# Fitting a minibinder to Lygus hesperus aralkylamine N-acetyltransferase

How can a binder cover greasy side chains while satisfying the charges beside them? This site on aralkylamine N-acetyltransferase from Lygus hesperus mixes valine, leucine and tyrosine with arginine and aspartate along a helix, next to a strand with exposed backbone.

Target sequence: MPEWTIEKCTLGDKEGVYDLLKRAFFKYEPLTCDLTDHPPMDDLFAIKMIDQGHSYKAVLPSGKIVGVVINVHFPDIPDDEEPPTSGRISQVVKFFEFLEKQAELDENGLLELFILAVDPDFRRQGMAKDLGRVSVRYAELSGYRGIKISCTSQYSADAATALGFTLVHSMPYTDYKDEEGNPIFTPALPHTHARIFVKDFDKTK

Starting binder: VDVFARKGSGLGLFDLNDPEEIKELKEFVKELKEEGKLSGFQLILFAKDDDESHRKLAEFIKKEYPDLKVNFIVR

Modelled complex:
Amino acid sequence: MPEWTIEKCTLGDKEGVYDLLKRAFFKYEPLTCDLTDHPPMDDLFAIKMIDQGHSYKAVLPSGKIVGVVINVHFPDIPDDEEPPTSGRISQVVKFFEFLEKQAELDENGLLELFILAVDPDFRRQGMAKDLGRVSVRYAELSGYRGIKISCTSQYSADAATALGFTLVHSMPYTDYKDEEGNPIFTPALPHTHARIFVKDFDKTK
Amino acid sequence: VDVFARKGSGLGLFDLNDPEEIKELKEFVKELKEEGKLSGFQLILFAKDDDESHRKLAEFIKKEYPDLKVNFIVR
Repeated sequence: MPEWTIEKCTLGDKEGVYDLLKRAFFKYEPLTCDLTDHPPMDDLFAIKMIDQGHSYKAVLPSGKIVGVVINVHFPDIPDDEEPPTSGRISQVVKFFEFLEKQAELDENGLLELFILAVDPDFRRQGMAKDLGRVSVRYAELSGYRGIKISCTSQYSADAATALGFTLVHSMPYTDYKDEEGNPIFTPALPHTHARIFVKDFDKTK
Repeated sequence: VDVFARKGSGLGLFDLNDPEEIKELKEFVKELKEEGKLSGFQLILFAKDDDESHRKLAEFIKKEYPDLKVNFIVR
């Protein structure tokens, strides 16, 4: 019997998910893990997107959240959600916009698997894959054309591959430069590329 | 119906809005019992709405197969 169960995230889960992100995501995400100040819970975009009702958690019998997948449908972001205008987070947003334009991907109808985080003490037990599988099935049953994941790490790229996503774009970080020719991001090895993966669904099911 | 088996564990995903998947669910649970694998699986049963008939099916499976983890999710 698996120690953890997968359940739908609810509004009451925001604190538990934020605590998980502090120990499992902020410290490891390649483009921002060097930052010492992260947005508080109420200002963190990913936490706000739990309200869309597309996200799933892995929980222990105690109720402790030890895994999360935050899925976002970008057309449904509230009109009053302001994008960041400066700082590292703004640079990351601009990078993904650049990457998506470079890929020439038609994003209409795609759900985005935005964050997948597993408590360090529960890694290598299949939790990330199961959260991803639930996300894929949820997106399919909910009528999306497909599901997309943008991967900043080799770990997340390997997970997307294992989940059966198709690589549609890859860019070395060394190719993304400022006006002086310096790379904007220099994440630690083994994180050498940003990648976009997609899984399209068969509508004749 | 998506079933993902690991040695000693697994995950099954079923759409209760599809009558064929309800049939497959019932057959799958019987197979798990016959193979002694009930305690290794979690089933997620998706439904579009909180339909009483779907809820009753989920509760029946939980009662009849108490070693099986069953989660009913309204999507």

All structures and binding outcomes here are computed, and none has been measured. Each round mutates the reference, the best binder so far.

## Round 1: S39M+Q42S

Q: Binder loop residue Ser39 grazes target Met1 and Pro2; strand residue Gln42 contacts target Thr5 and hydrogen-bonds to Ile6's backbone. Does S39M+Q42S bind less well than the reference?

A: Yes, less well, by prediction. Met39 only brushes the target and Ser42 makes no lasting contact, so the lost hydrogen bond may matter.

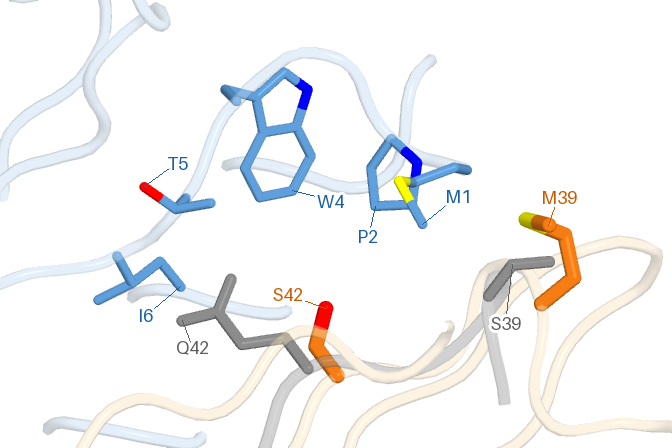
S39M+Q42S near target Met1, Pro2, Thr5 and Ile6, with old side chains gray, new ones orange and target residues blue. Throughout, dashed lines are the polar contacts of just the one model drawn; the text counts only contacts that most of the models share.

## Round 2: D15W+N71I

Q: On the binder's strands, Asp15 touches target Leu141, and Asn71 hydrogen-bonds to target Ile6's backbone. Is D15W+N71I likely to strengthen binding?

A: No, it is predicted to weaken it. Trp15 finds no additional partner, and Ile71's side chain cannot hydrogen-bond, a plausible cost.

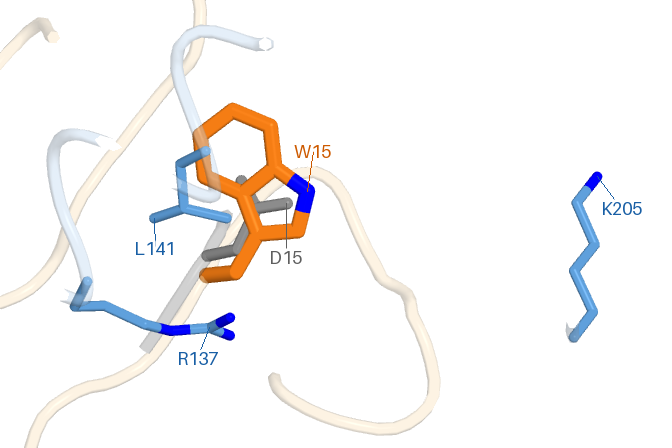
D15W near target Arg137 and Leu141.

## Round 3: Q42Y+R75W

Q: Binder Gln42 bonds to target Ile6; the binder's terminal Arg75 lies against target Tyr138 and Leu141, bonding to the latter's backbone. Would Q42Y+R75W bind any differently?

A: Yes, far more weakly in the model. Tyr42 keeps its hydrogen bond, while Trp75 reaches target Ser142 but loses its own. Binder Val74's backbone bond to target Lys8 also disappears, suggesting that the added bulk disturbs the fit.

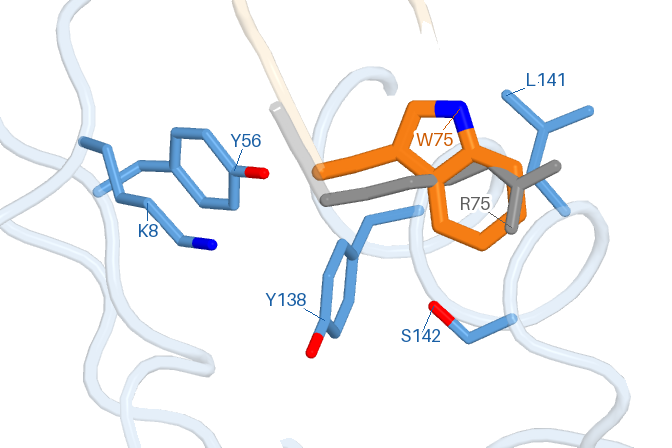
R75W near target Lys8, Tyr138, Leu141 and Ser142.

## Round 4: R6E+L13S

Q: On the binder's strands, Arg6 forms a salt bridge with target Asp130, and Leu13 nestles against target Arg133, Val134 and Arg137. Would R6E+L13S outcompete the reference?

A: No, it is predicted to lose heavily. The binder shifts, Glu6 pairs with target Lys129, and Ser13 merely skims Arg137. Serine probably leaves the helix's nonpolar surface uncovered.

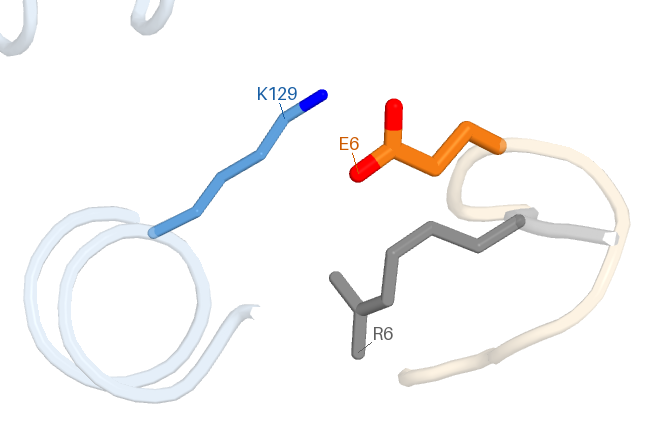
R6E near target Lys129, with the old binder laid onto the new pose.

## Round 5: F4Y+F46Y

Q: Binder strand residues Phe4 and Phe46 meet the target helix, the first at Arg133, the second at Arg137, Tyr138 and Leu141. Should I prioritize making F4Y+F46Y?

A: No, deprioritize it; predicted binding falls sharply. Both rings keep their partners, and Tyr46 adds a hydrogen bond to target Val134's backbone. The contacts do not explain the drop, though burying a hydroxyl can be costly.

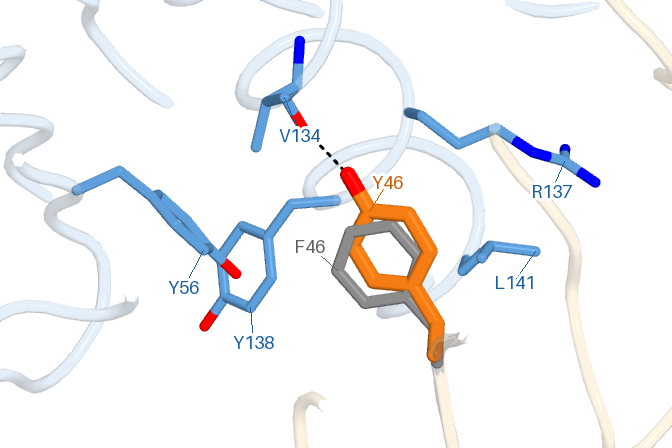
F46Y near target Val134, Arg137, Tyr138 and Leu141.

## Round 6: L11S+L13Y

Q: Binder Leu11 rests on target Asp130, and its strand neighbour Leu13 on target Arg133, Val134 and Arg137. Does L11S+L13Y bind less well than the reference?

A: Yes, far less well, by prediction. The binder cannot be placed reliably, so its new contacts are unknown.

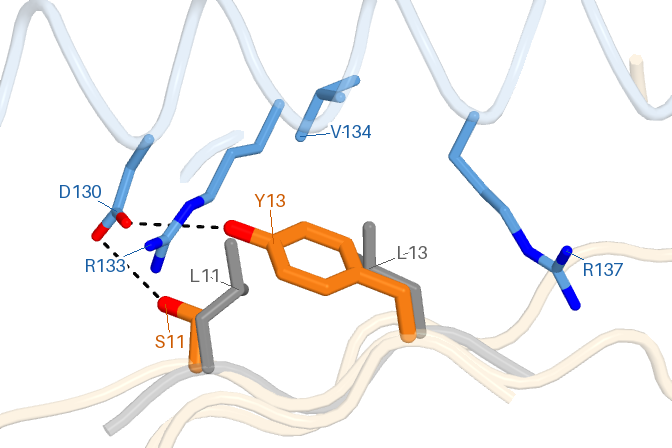
L11S+L13Y with target Asp130, Arg133, Val134 and Arg137.

## Round 7: I44V+I73L

Q: In the binder's sheet, Ile44 spans target Ile6 and Val134, while Ile73 touches target Tyr56. Is I44V+I73L likely to strengthen binding?

A: No, weaker binding is expected. Leu73 retains its partner, but Val44 hardly reaches Val134. Losing a methyl group may loosen the packing there.

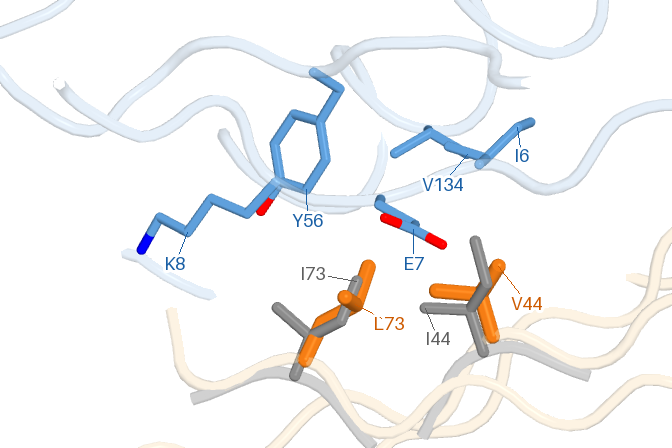
I44V+I73L near target Ile6, Tyr56 and Val134.

## Round 8: L11Y+R75Q

Q: Binder Leu11 contacts target Asp130, and binder Arg75 contacts target Tyr138 and Leu141. Would L11Y+R75Q bind any differently?

A: Yes, much more weakly, as modelled. Tyr11 gains hydrogen bonds to target Asp130 and Arg133, and Gln75 to target Ser142. These may not repay the packing that binder Ile44 and Lys69 lose on target Ile6 and Thr5, respectively.

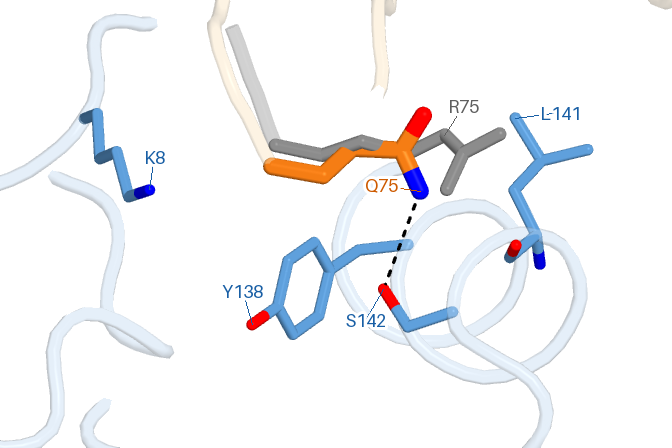
R75Q near target Tyr138, Leu141 and Ser142.

## Round 9: I73N+R75L

Q: Binder Ile73 leans on target Tyr56, and binder Arg75 on target Tyr138 and Leu141. Would I73N+R75L outcompete the reference?

A: Yes, it is predicted to, and it becomes the reference. Asn73 keeps the Tyr56 contact and adds a hydrogen bond. Leu75 gives up arginine's hydrogen bond but covers the same largely nonpolar pair without a charge. Either mutation could be responsible.

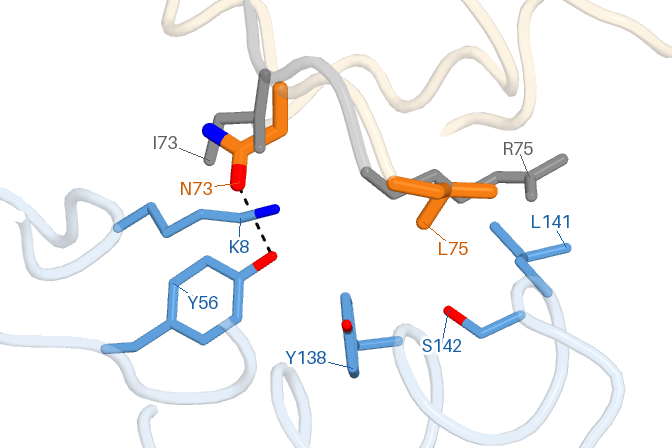
I73N+R75L near target Tyr56, Tyr138 and Leu141.

## Round 10: V1A+G40N

Q: In the binder's loops, Val1 brushes target Arg137, and Gly40 brushes target Met1 and Pro2. Should I prioritize V1A+G40N?

A: Yes; predicted binding rises, and both mutations join the reference. Neither new residue holds a contact, but binder Leu11 now reaches target Val134, and binder Lys69 reaches target Pro2. The benefit seems indirect.

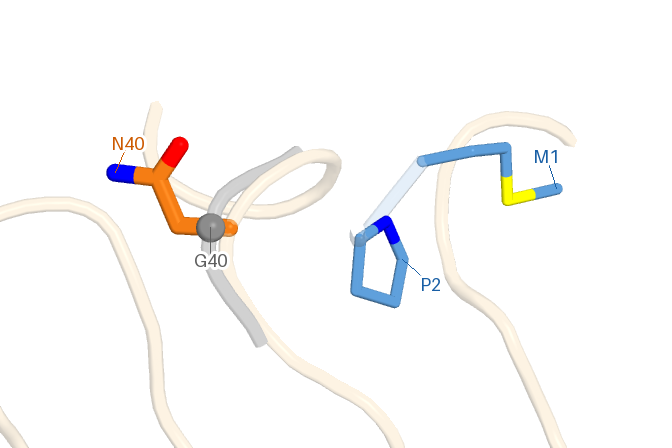
G40N with target Met1 and Pro2.

## Round 11: E21Y+S39L

Q: Binder helix residue Glu21 forms a salt bridge with target Arg137, and binder Ser39 now bonds backbone to backbone with target Met1. Does E21Y+S39L bind less well than the reference?

A: Yes, computed binding is weaker. Leu39 preserves the backbone bond, whereas Tyr21 has no stable partner, which points to the missing salt bridge.

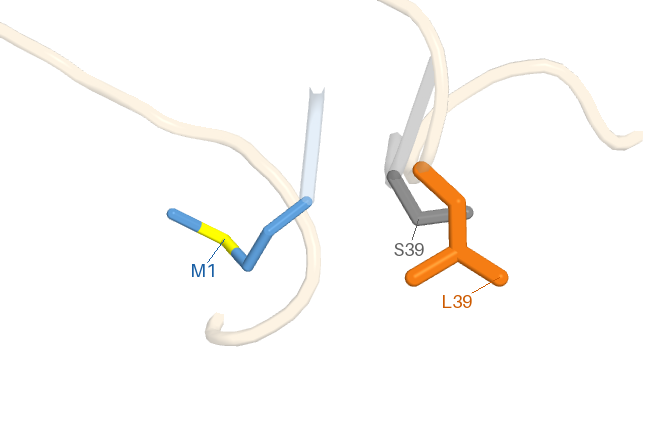
S39L near target Met1.

## Round 12: L13T+I44V

Q: Binder Leu13 and Ile44 both cover target Val134, among other partners. Is L13T+I44V likely to strengthen binding?

A: No, the model has it weakening. Thr13 touches and hydrogen-bonds to target Arg137 alone, while Val44 only grazes target Ile6 and Val134. The polar gains apparently cannot replace the nonpolar cover.

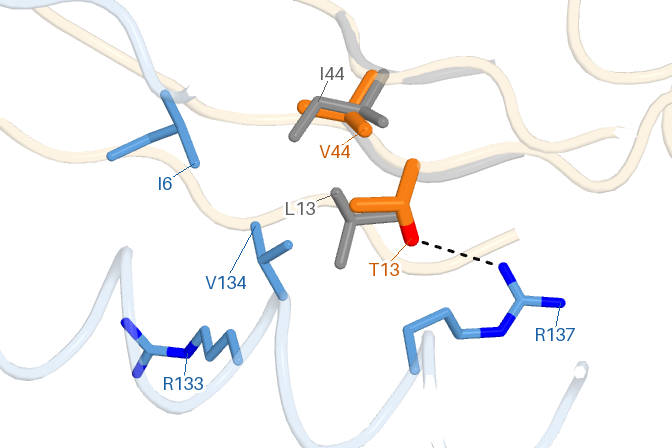
L13T+I44V near target Ile6, Val134 and Arg137.

## Round 13: K7Q+L13T

Q: Binder loop residue Lys7 has no regular target partner, while binder Leu13 sits on the target helix. Would K7Q+L13T bind any differently?

A: Yes, more weakly, by prediction. Thr13 scarcely meets target Arg137, and the binder shifts, losing the salt bridges from its Asp2 and Arg6. Leucine may help hold the sheet in position.

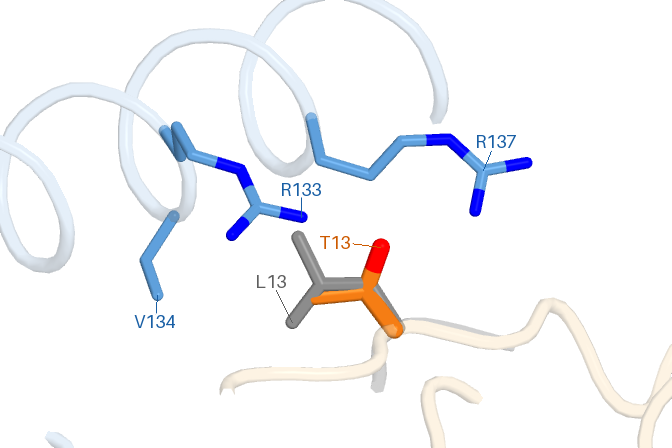
L13T near target Arg133, Val134 and Arg137.

## Round 14: L13T+Q42I

Q: Binder Leu13 covers the target helix; binder Gln42 now touches target Pro2 and Thr5 and bonds to the target backbone at Trp4 and Ile6. Would L13T+Q42I outcompete the reference?

A: No, it is expected to lose. Thr13 retains only target Arg137, and Ile42 rests on target Pro2 and Trp4 without hydrogen bonds. Both losses plausibly contribute.

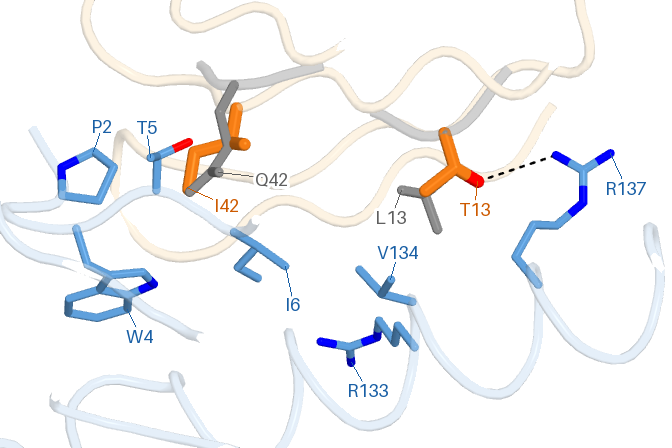
L13T+Q42I near target Pro2, Trp4, Ile6 and Arg137.

## Round 15: L13Y+D67L

Q: Binder Leu13 contacts target Arg133, Val134 and Arg137; binder loop residue Asp67 skims target Met1. Should I prioritize L13Y+D67L?

A: No; predicted binding falls steeply. Leu67 makes no lasting contact. Tyr13 keeps all three partners and bonds to Val134's backbone, but binder Leu11 loses its contact with Val134, perhaps crowded out by the ring.

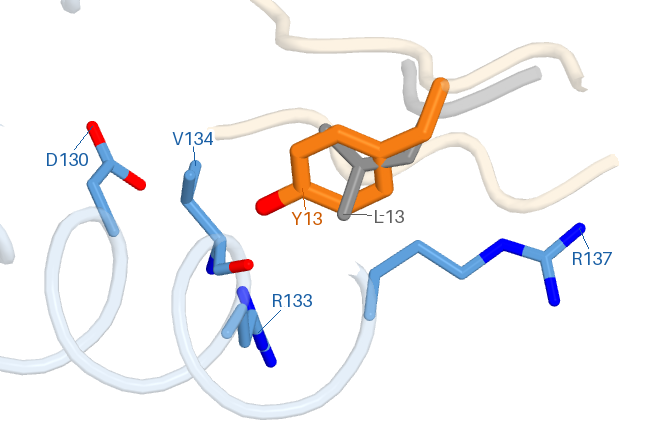
L13Y near target Arg133, Val134 and Arg137.

## Round 16: L11F+L13V

Q: Binder Leu11 touches target Asp130 and shares target Val134 with binder Leu13. Does L11F+L13V bind less well than the reference?

A: Yes, less well in the model. Phe11 adds target Arg133, but Val13 keeps only target Arg137, and binder Ile44 loses Val134. Valine seems too short, despite being nonpolar.

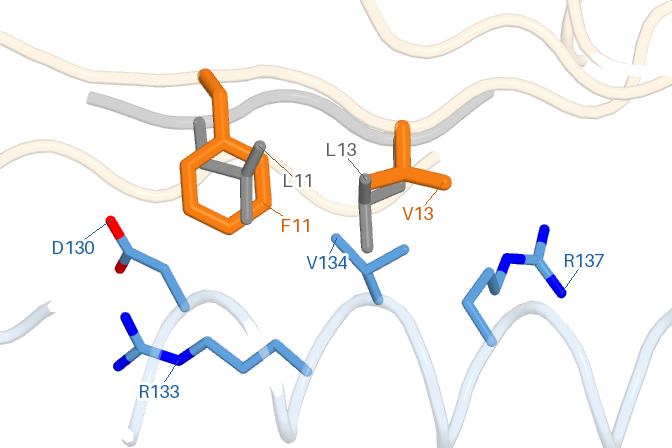
L11F+L13V near target Asp130, Arg133, Val134 and Arg137.

## Round 17: R6N+I44L

Q: Binder Arg6 touches target Gly126 and pairs with Asp130, close to the like-charged Arg133; binder Ile44 spans target Ile6 and Val134. Is R6N+I44L likely to strengthen binding?

A: No, it is predicted to be about neutral, and the reference stays. Asn6 sheds both the salt bridge and the repulsion. Leu44 adds target Tyr56, while binder Leu11 and Phe46 lose some helix contacts. Gains and losses may cancel.

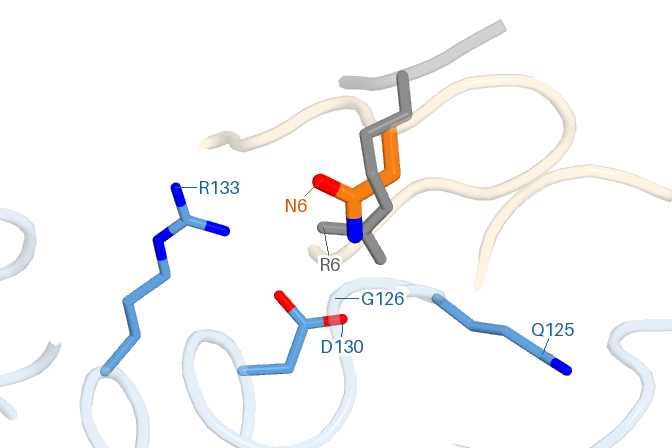
R6N near target Gln125, Gly126, Asp130 and Arg133.

## What this target wants

The best design carries V1A+G40N+I73N+R75L and is predicted to bind far better than the start, with a confidently modelled interface.

Final binder: ADVFARKGSGLGLFDLNDPEEIKELKEFVKELKEEGKLSNFQLILFAKDDDESHRKLAEFIKKEYPDLKVNFNVL

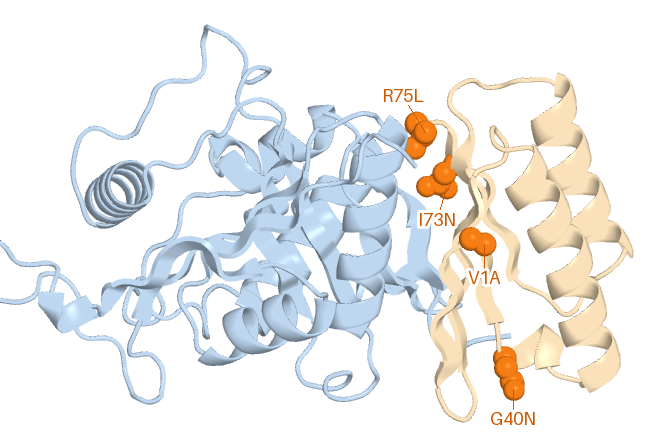
The final complex, with the target pale blue, the binder pale orange and side chains that differ from the start as orange spheres.

The predictions favor a closely fitted nonpolar centre: binder Leu11, Leu13, Ile44, Phe46 and Leu75 over target Ile6, Val134, Tyr138 and Leu141. Every variant replacing Leu13 fares worse, whereas position 44 appears to tolerate leucine. Because mutations always come in pairs, these individual preferences are inferences.

Around that centre, the models favor polar side chains with specific partners. The binder's amides Gln42 and Asn71 bond to the target backbone, its Asn73 bonds to target Tyr56, and its acidic Asp2 and Glu21 pair with target Arg137. Binder Arg6's salt bridge looks dispensable, at least alongside I44L.

The predictions argue against shortening binder positions 13 and 44, placing tyrosine at 11, 13 or 46, and removing the amides that hold the target backbone. An extra hydrogen bond seems worthwhile here only if the surrounding fit survives.